Engineer: The target is the HicB-like antitoxin domain-containing protein of a toxin-antitoxin system: MKKHYKTLFEPQDEGGYTVTVPSLPGCISEGDSFDEALANIKEAIALYIESLKADGLPAPEENHLFLEIETYIEETTGA

The starting binder is a nanobody, numbered sequentially along its chain: QVQLQESGGGLVQAGGSLRLSCAASGSTFRLYSMGWYRQAPGKEREFVAGIFGERYRFYADSVKGRFTISRDNDTVYLQMNSLKPEDTAVYYCAADTSRSAVIYAPFDYWGQGTQVTVSS

Predicted structure:
């Protein structure tokens, strides 16, 4: 069954990403590249859902609203 | 193999504080996840708090605002404030070398546990 999850990819200082899933608290992965981090978080999500089912717990509901907004800001002039 | 040693447990009155420590040794790989679970008599072991890397912290709802997890390399700490009798349990340190963590799935490595008893 195909399901969609919103994810946050945070770049690491040393390269690669740490990935969290806002709708699944306590589900997190890290990878040395975007592709590795993506693969790792997919496996972590599957395990998270399996573990909840094994415990008889419902999946958490998504209640975050993610918006991209446009606004005006003053530029700092470095000279 | 990774060995985990807890310390800091004991008897404390309700409203009091304790700080648990757990030192890991024997790992040839980075311990991406470290955390604390607890088990009260006759109950299932439950997640208390976890830290992934240096700064991604997770808490069970029952301890949020009262407990703080922190980490220094392969030593993890749990500061427990405003303790209640229902916090009485054996507290287990856990760690994992996986680059992924799921709080509802078991970690690979576990300590022997330290008793925390909160009297009313």
């Amino acid at each position: 069954m195909k399901k969609h999850y919103k994810t946050l990819f945070e770049p690491q200082d040393e390269g690669g990403y740490t990935v969290t899933v806002p709708s699944l608290p306590g589900c997190i992965s890290e990878g040395d590249s975007f592709d590795e981090a993506l693969a790792n978080i997919k496996e972590a999500i599957a395990l998270y859902i399996e573990s909840l089912k094994a415990d008889g717990l419902p999946a958490p509901e998504e209640n975050h609203l993610f918006l991209e907004i446009e606004t005006y800001i003053e530029e700092t002039t470095g000279a | 193999q990774v060995q985990l040693q807890e310390s800091g447990g004991g008897l404390v009155q309700a409203g009091g504080s304790l700080r648990l420590s757990c030192a890991a040794s024997g790992s040839t790989f980075r311990l991406y996840s470290m955390g604390w679970y607890r088990q009260a008599p006759g109950k299932e072991r439950e997640f208390v708090a976890g830290i992934f890397g240096e700064r991604y912290r997770f808490y069970a709802d029952s301890v949020k605002g009262r407990f703080t997890i922190s980490r220094d390399n392969d030593t993890v700490y749990l500061q427990m404030n405003s303790l209640k009798p229902e916090d009485t349990a054996v507290y287990y340190c856990a760690a994992d070398t996986s680059r992924s963590a799921v709080i509802y799935a078991p970690f690979d490595y576990w300590g022997q546990g330290t008793q925390v008893t909160v009297s009313s």

Where does it sit?

Analyst: All structures and binding outcomes here come from computation rather than experiment. The binder's CDR3 pairs its backbone with target G26, I28 and E30, along a strand, and reaches a helical patch at A44, L47, Y48 and L52. CDR2 covers target T18, T20 and I28. Target E10, E30, D32 and E36 supply negative charges.

Engineer: The first round combines G53R in CDR2 and Y104F in CDR3. Binder G53 has no steady contact, and Y104 rests against target Y48 and L52. Evaluate the pair against the starting design.

Analyst: It is predicted to outperform the start and becomes the running best. R53 forms a salt bridge with target E14 and hydrogen bonds to Q12 and T18, while F104 keeps Y48. An added positive charge plausibly suits this acidic surface, but neither replacement can take the credit alone.

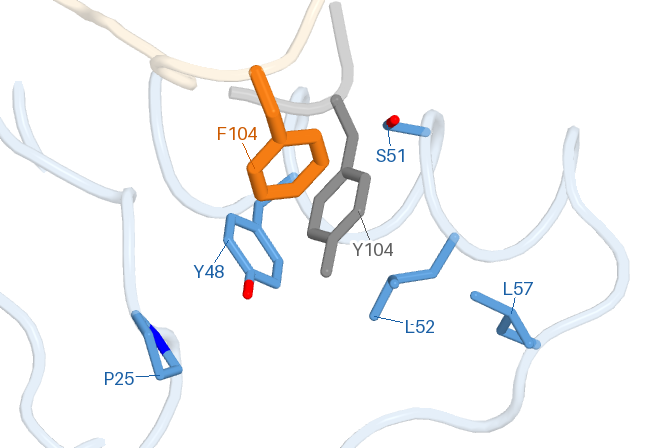
Y104F near target Y48, S51 and L52, with the old side chain gray, the new one orange and target residues blue. Each close-up shows one of several predicted models, with close polar atoms joined by dashes; a bond that most other predictions lack is treated as absent in the text.

Engineer: Next is V102N in CDR3, where valine touches target L47 and Y48. Does binding improve on the running best?

Analyst: No, predicted binding declines. N102 keeps Y48 and hydrogen bonds to target S51, but loses L47. A polar amide probably suits this greasy patch less well.

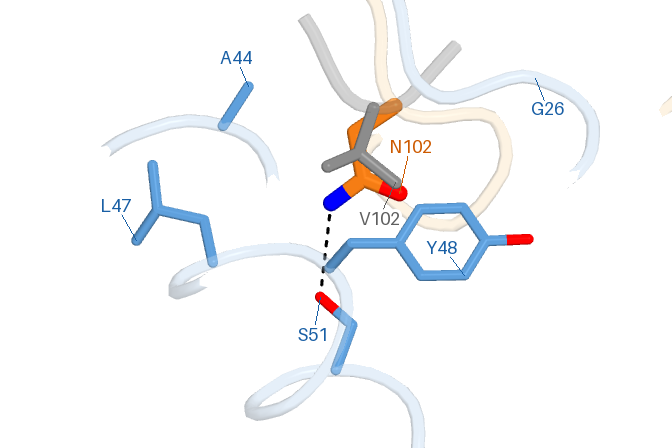
V102N with target L47, Y48 and S51.

Engineer: Now R99K with V102T, both in CDR3. Binder R99 pairs its backbone with target E30 and forms salt bridges to E30, D32 and E36; V102 touches L47 and Y48. Will this bind worse?

Analyst: Yes, far worse in the prediction. K99 loses the E30 salt bridge. T102 keeps valine's contacts but puts a hydroxyl against nonpolar surface. Either could be responsible.

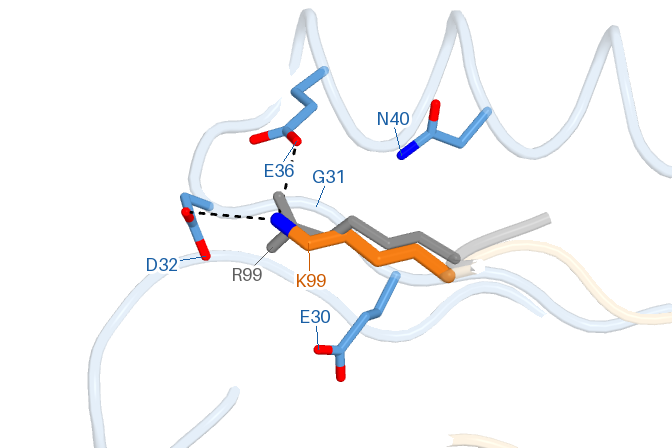
R99K with target E30, D32 and E36.

Engineer: Take Y56N in CDR2 with A101W in CDR3. Binder Y56 hydrogen bonds to target E10 and lies on T18 and I28; A101 pairs its backbone with I28. Tell me plainly whether this helps or harms.

Analyst: It harms predicted binding. N56 retains only I28, while W101 keeps the backbone bond and leans on I28. Losing the tyrosine's reach may matter, as may the added bulk.

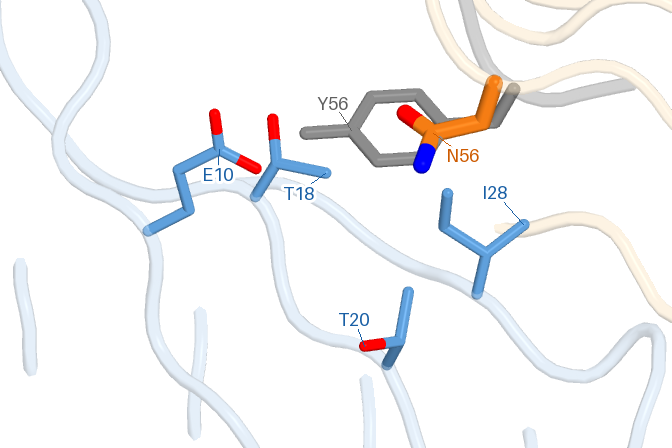
Y56N with target E10, T18, T20 and I28.

Engineer: Evaluate V102G, which removes the side chain lying against target L47 and Y48.

Analyst: It is expected to underperform the running best by a wide margin. G102 leaves both residues and only grazes target G26. Lost hydrophobic packing and a floppier loop are likely causes.

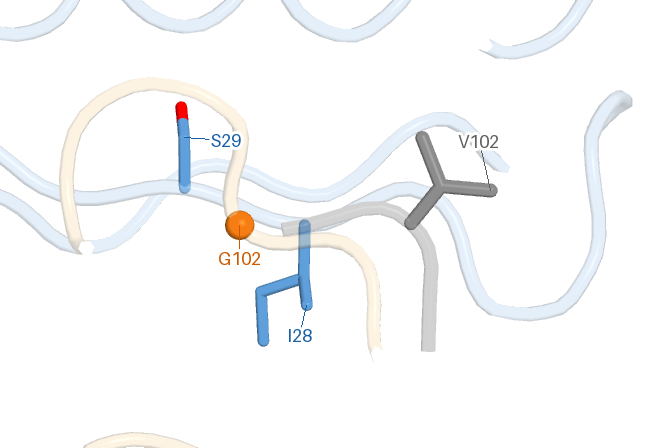
V102G near target I28 and S29, with the old binder laid onto the new pose.

Engineer: This round is R99K alone, replacing the arginine that bridges to target E30, D32 and E36. Has binding improved?

Analyst: No, predicted binding is on a par, so the running best stays. K99 keeps those salt bridges and the backbone bond, suggesting either positive side chain serves. That points to V102T as the likely problem in the earlier pair.

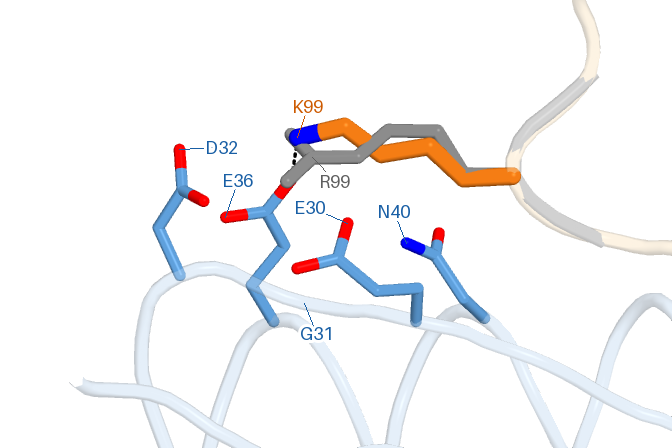
R99K with target E30, D32 and E36.

Engineer: In CDR1, binder Y32 touches and hydrogen bonds to target E30. Is the Y32L variant going to bind worse?

Analyst: No, it is predicted to bind better, and becomes the running best. L32 touches E30 without the hydrogen bond. Binder R53 gives up its hydrogen bonds to target Q12 and T18 and gains a salt bridge to E30, while binder R30 reaches target E14. The smaller side chain may let its neighbors settle more favorably.

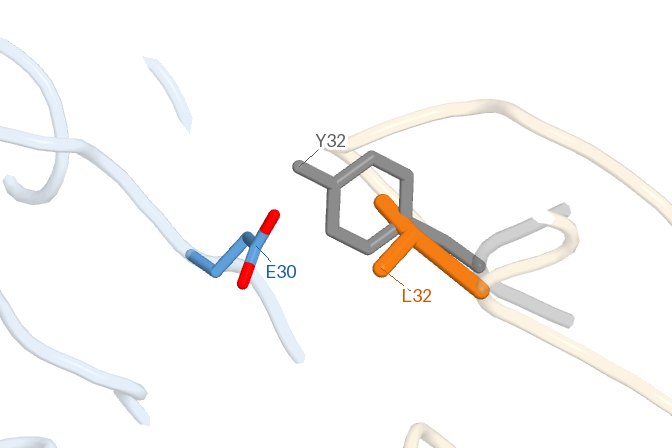
Y32L with target E30.

Engineer: Next come F29S, F58Y, R99K and I103L. Binder F29 in CDR1 has no steady contact, F58 in CDR2 covers target P25 and G26, and R99 bridges to E30, D32 and E36. I103 in CDR3 touches G26 and pairs with its backbone. Help or harm?

Analyst: Together they help predicted binding, and all carry into the running best. S29 stays off the target, Y58 keeps the same contacts, and K99 drops the E30 salt bridge. L103 adds target I28, while binder V102 gains A44 and F104 gains S51 and L52. Snugger CDR3 packing may explain the gain, though no single replacement is shown to cause it.

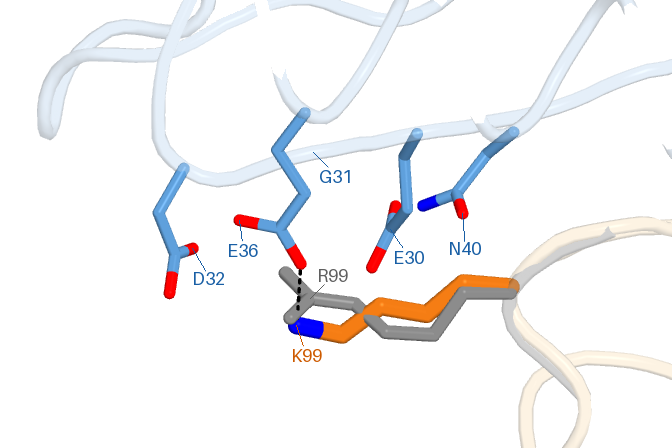
R99K with target E30, D32, E36 and N40.

Engineer: Evaluate L32N, Y58L, S100W and A105G together. Binder L32 touches target E30, and Y58 covers P25 and G26. In CDR3, S100 hydrogen bonds to E43 and the N40 backbone, and A105 just brushes L47 and S51.

Analyst: The prediction falls far below the running best. N32 hydrogen bonds to E30, L58 loses G26, and G105 only grazes S51. W100 spreads from target S29 to L47 but loses serine's hydrogen bonds. It may crowd the space between strand and helix, although the causes cannot be separated.

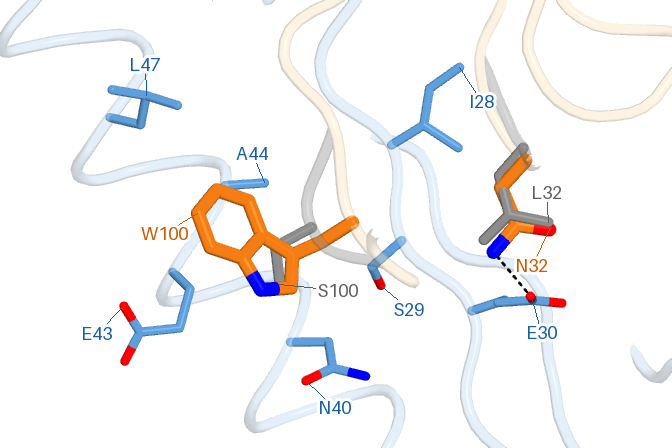
S100W and L32N with target S29, E30, N40, E43, A44 and L47.

Engineer: Binder A101 pairs its backbone with target I28. Does A101E improve binding?

Analyst: No, predicted binding declines sharply. The backbone bond survives, so the contacts don't explain it. A negative charge beside nonpolar I28, on an already acidic target, may be costly.

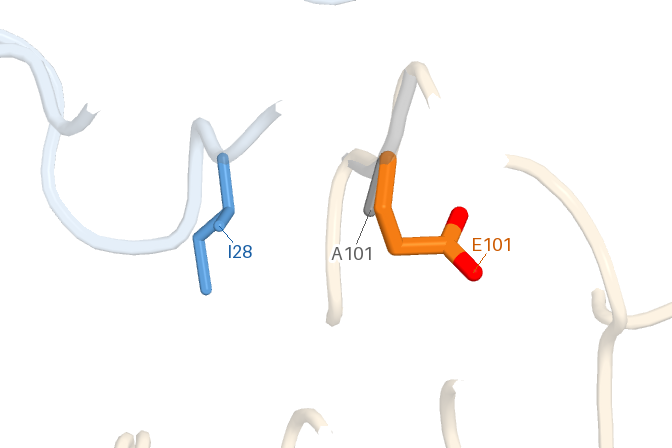
A101E with target I28.

Engineer: Binder S100 hydrogen bonds to target N40 and E43 and touches A44. Will S100A bind worse?

Analyst: No, about equally in the prediction, and serine stays. A100 fits against N40, E43 and A44 without those hydrogen bonds, so small size seems to matter more than the hydroxyl.

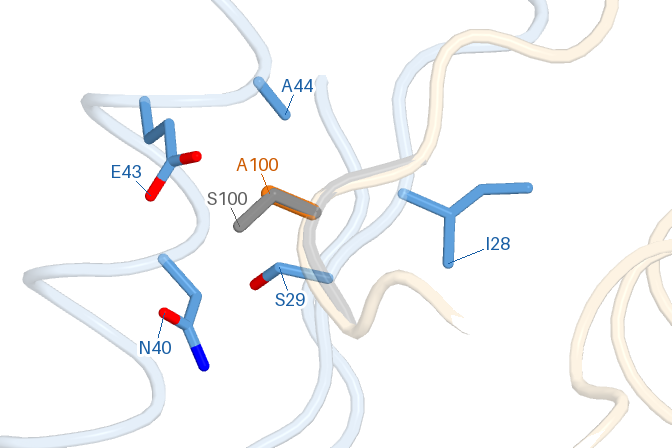
S100A with target N40, E43 and A44.

Engineer: Binder L103 lies against target G26 and I28, with a backbone bond to G26. Does L103F help or harm?

Analyst: It harms predicted binding greatly. F103 keeps those contacts, but binder Y56 loses I28. The rigid ring may fit poorly and disturb its neighbor.

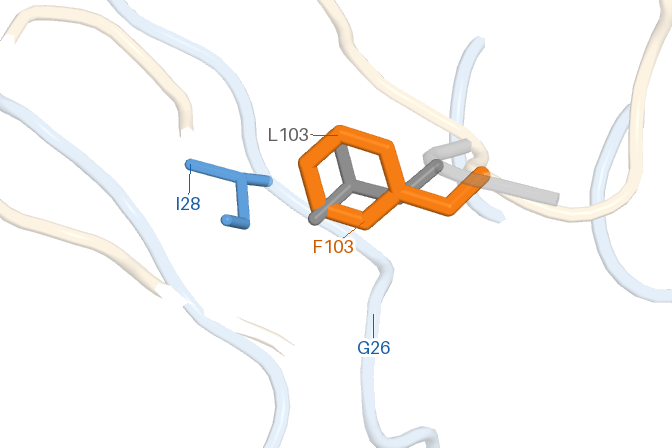
L103F with target G26 and I28.

Engineer: Evaluate L103S, at that same position against target G26 and I28.

Analyst: It is expected to underperform the running best heavily. S103 keeps only the backbone bond, and binder Y56 again loses I28. With phenylalanine also faring badly, this spot seems to favor a medium aliphatic side chain.

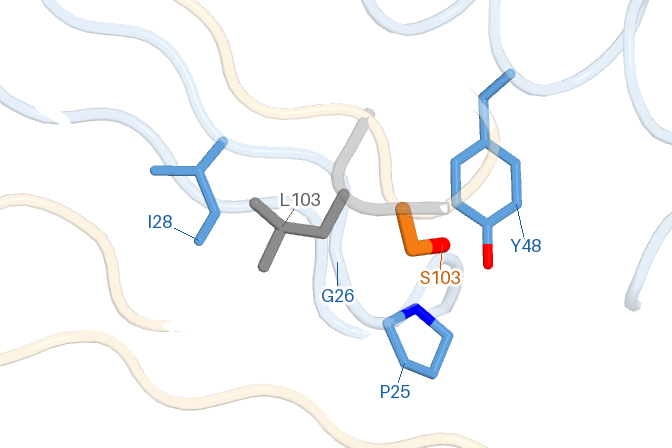
L103S with target P25, G26, I28 and Y48.

Engineer: This round combines L32K, Y56H, K99R and A101Y. Binder L32 touches target E30; Y56 hydrogen bonds to E10 and covers T18, T20 and I28; K99 bridges to D32 and E36; A101 pairs with I28. Has binding improved?

Analyst: No, the modelled decline is large. K32 and R99 both bridge to E30, and Y101 touches G26 and I28. However, H56 keeps only I28, and binder S100 loses its hydrogen bonds to the helix. Extra salt bridges apparently cannot offset the other changes. As before, a shorter residue at 56 arrives with a bulkier one at 101, so their effects remain entangled.

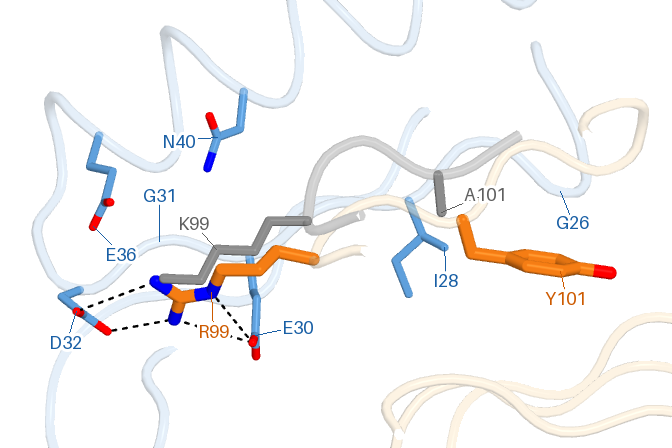
K99R and A101Y with target G26, I28, E30, D32 and E36.

Engineer: Binder Y58 covers target P25 and G26. Will Y58H bind worse?

Analyst: No, predicted binding is about equal, and tyrosine stays. H58 keeps the same contacts, suggesting that different flat rings can cover this loop.

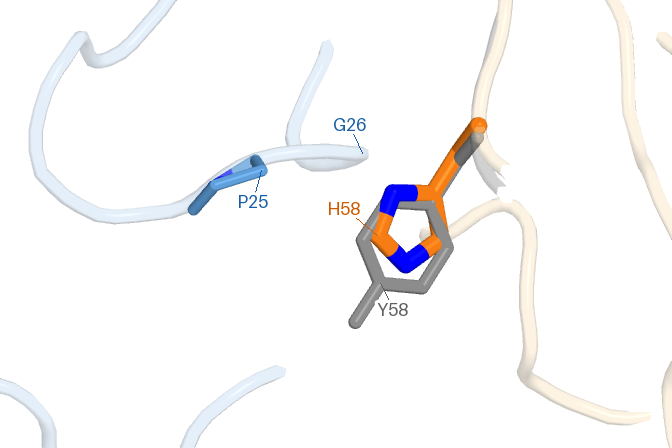
Y58H with target P25 and G26.

Engineer: Take L32Y, Y58F, K99R and L103F. Binder L32 touches target E30, Y58 covers P25 and G26, K99 bridges to D32 and E36, and L103 lies on G26 and I28. Help or harm?

Analyst: The set does large harm in the prediction. Y32 still touches E30 and R99 adds a salt bridge there, but F58 trades P25 for I28, F103 loses I28, and binder S100 leaves E43 and A44. L103F fared badly alone and L32Y undoes an earlier gain, so both are likely contributors.

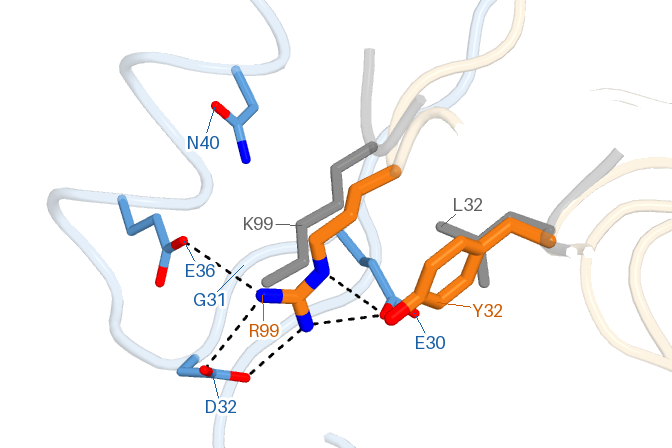
K99R and L32Y with target E30, D32 and E36.

Engineer: Evaluate L32Y, R55K, S100L and A101V. Binder L32 touches target E30, R55 in CDR2 bridges to E10, S100 hydrogen bonds to N40 and E43, and A101 pairs with I28.

Analyst: It is predicted to fall far short of the running best. Y32 hardly reaches E30, while K55 keeps its salt bridge. L100 touches N40 and E43 without hydrogen bonds, and V101 adds packing on I28. Crowding at 100 and 101 is plausible, but the restored tyrosine may contribute too.

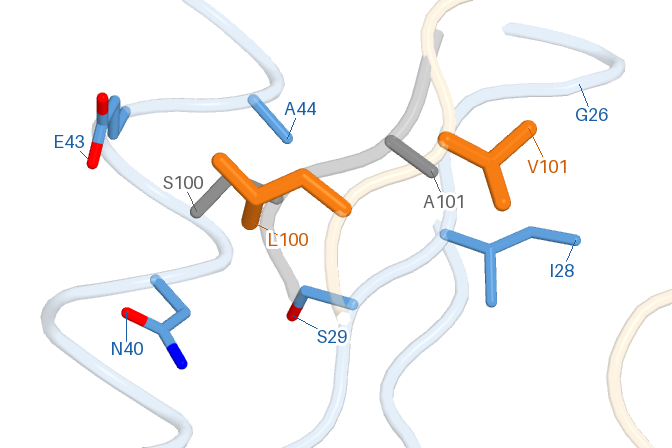
S100L and A101V with target I28, N40, E43 and A44.

Engineer: Which design is best overall?

Analyst: The one from round eight, carrying F29S, Y32L, G53R, F58Y, R99K, I103L and Y104F. Its modelled interface is confident, and it is predicted to bind far better than the start: QVQLQESGGGLVQAGGSLRLSCAASGSTSRLLSMGWYRQAPGKEREFVAGIFRERYRYYADSVKGRFTISRDNDTVYLQMNSLKPEDTAVYYCAADTSKSAVLFAPFDYWGQGTQVTVSS

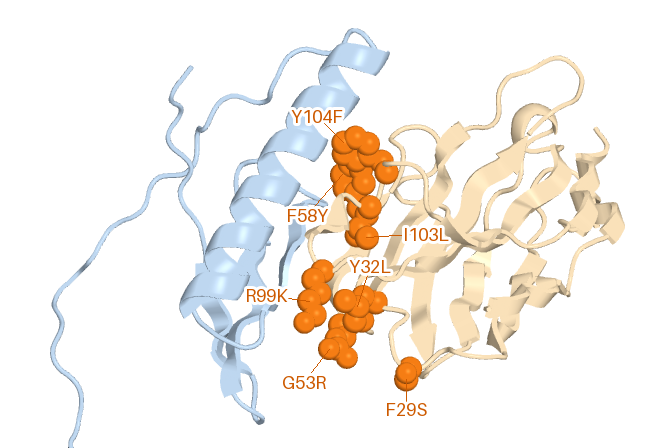
The final complex, with the target pale blue, the binder pale orange and side chains that differ from the start as orange spheres.

Engineer: What does this target want from a binder?

Analyst: The predictions favor a CDR3 whose positions 99, 101 and 103 pair with the target backbone at E30, I28 and G26. Binder 99 suits lysine or arginine, facing target D32 and E36. Small residues suit 100 and 101, though the evidence against bulk there comes from combined replacements. Valine at 102 and phenylalanine at 104 cover the helical patch around target Y48, and leucine at 103 fits against G26 and I28.

Outside CDR3, the favored design has leucine at 32, arginines at 53 and 55 facing target E30 and E10, tyrosine at 56 spanning E10 to I28, and a ring at 58. The predictions argue against glutamate at 101, glycine or polar residues at 102, and serine or phenylalanine at 103, even where the backbone pairing survives.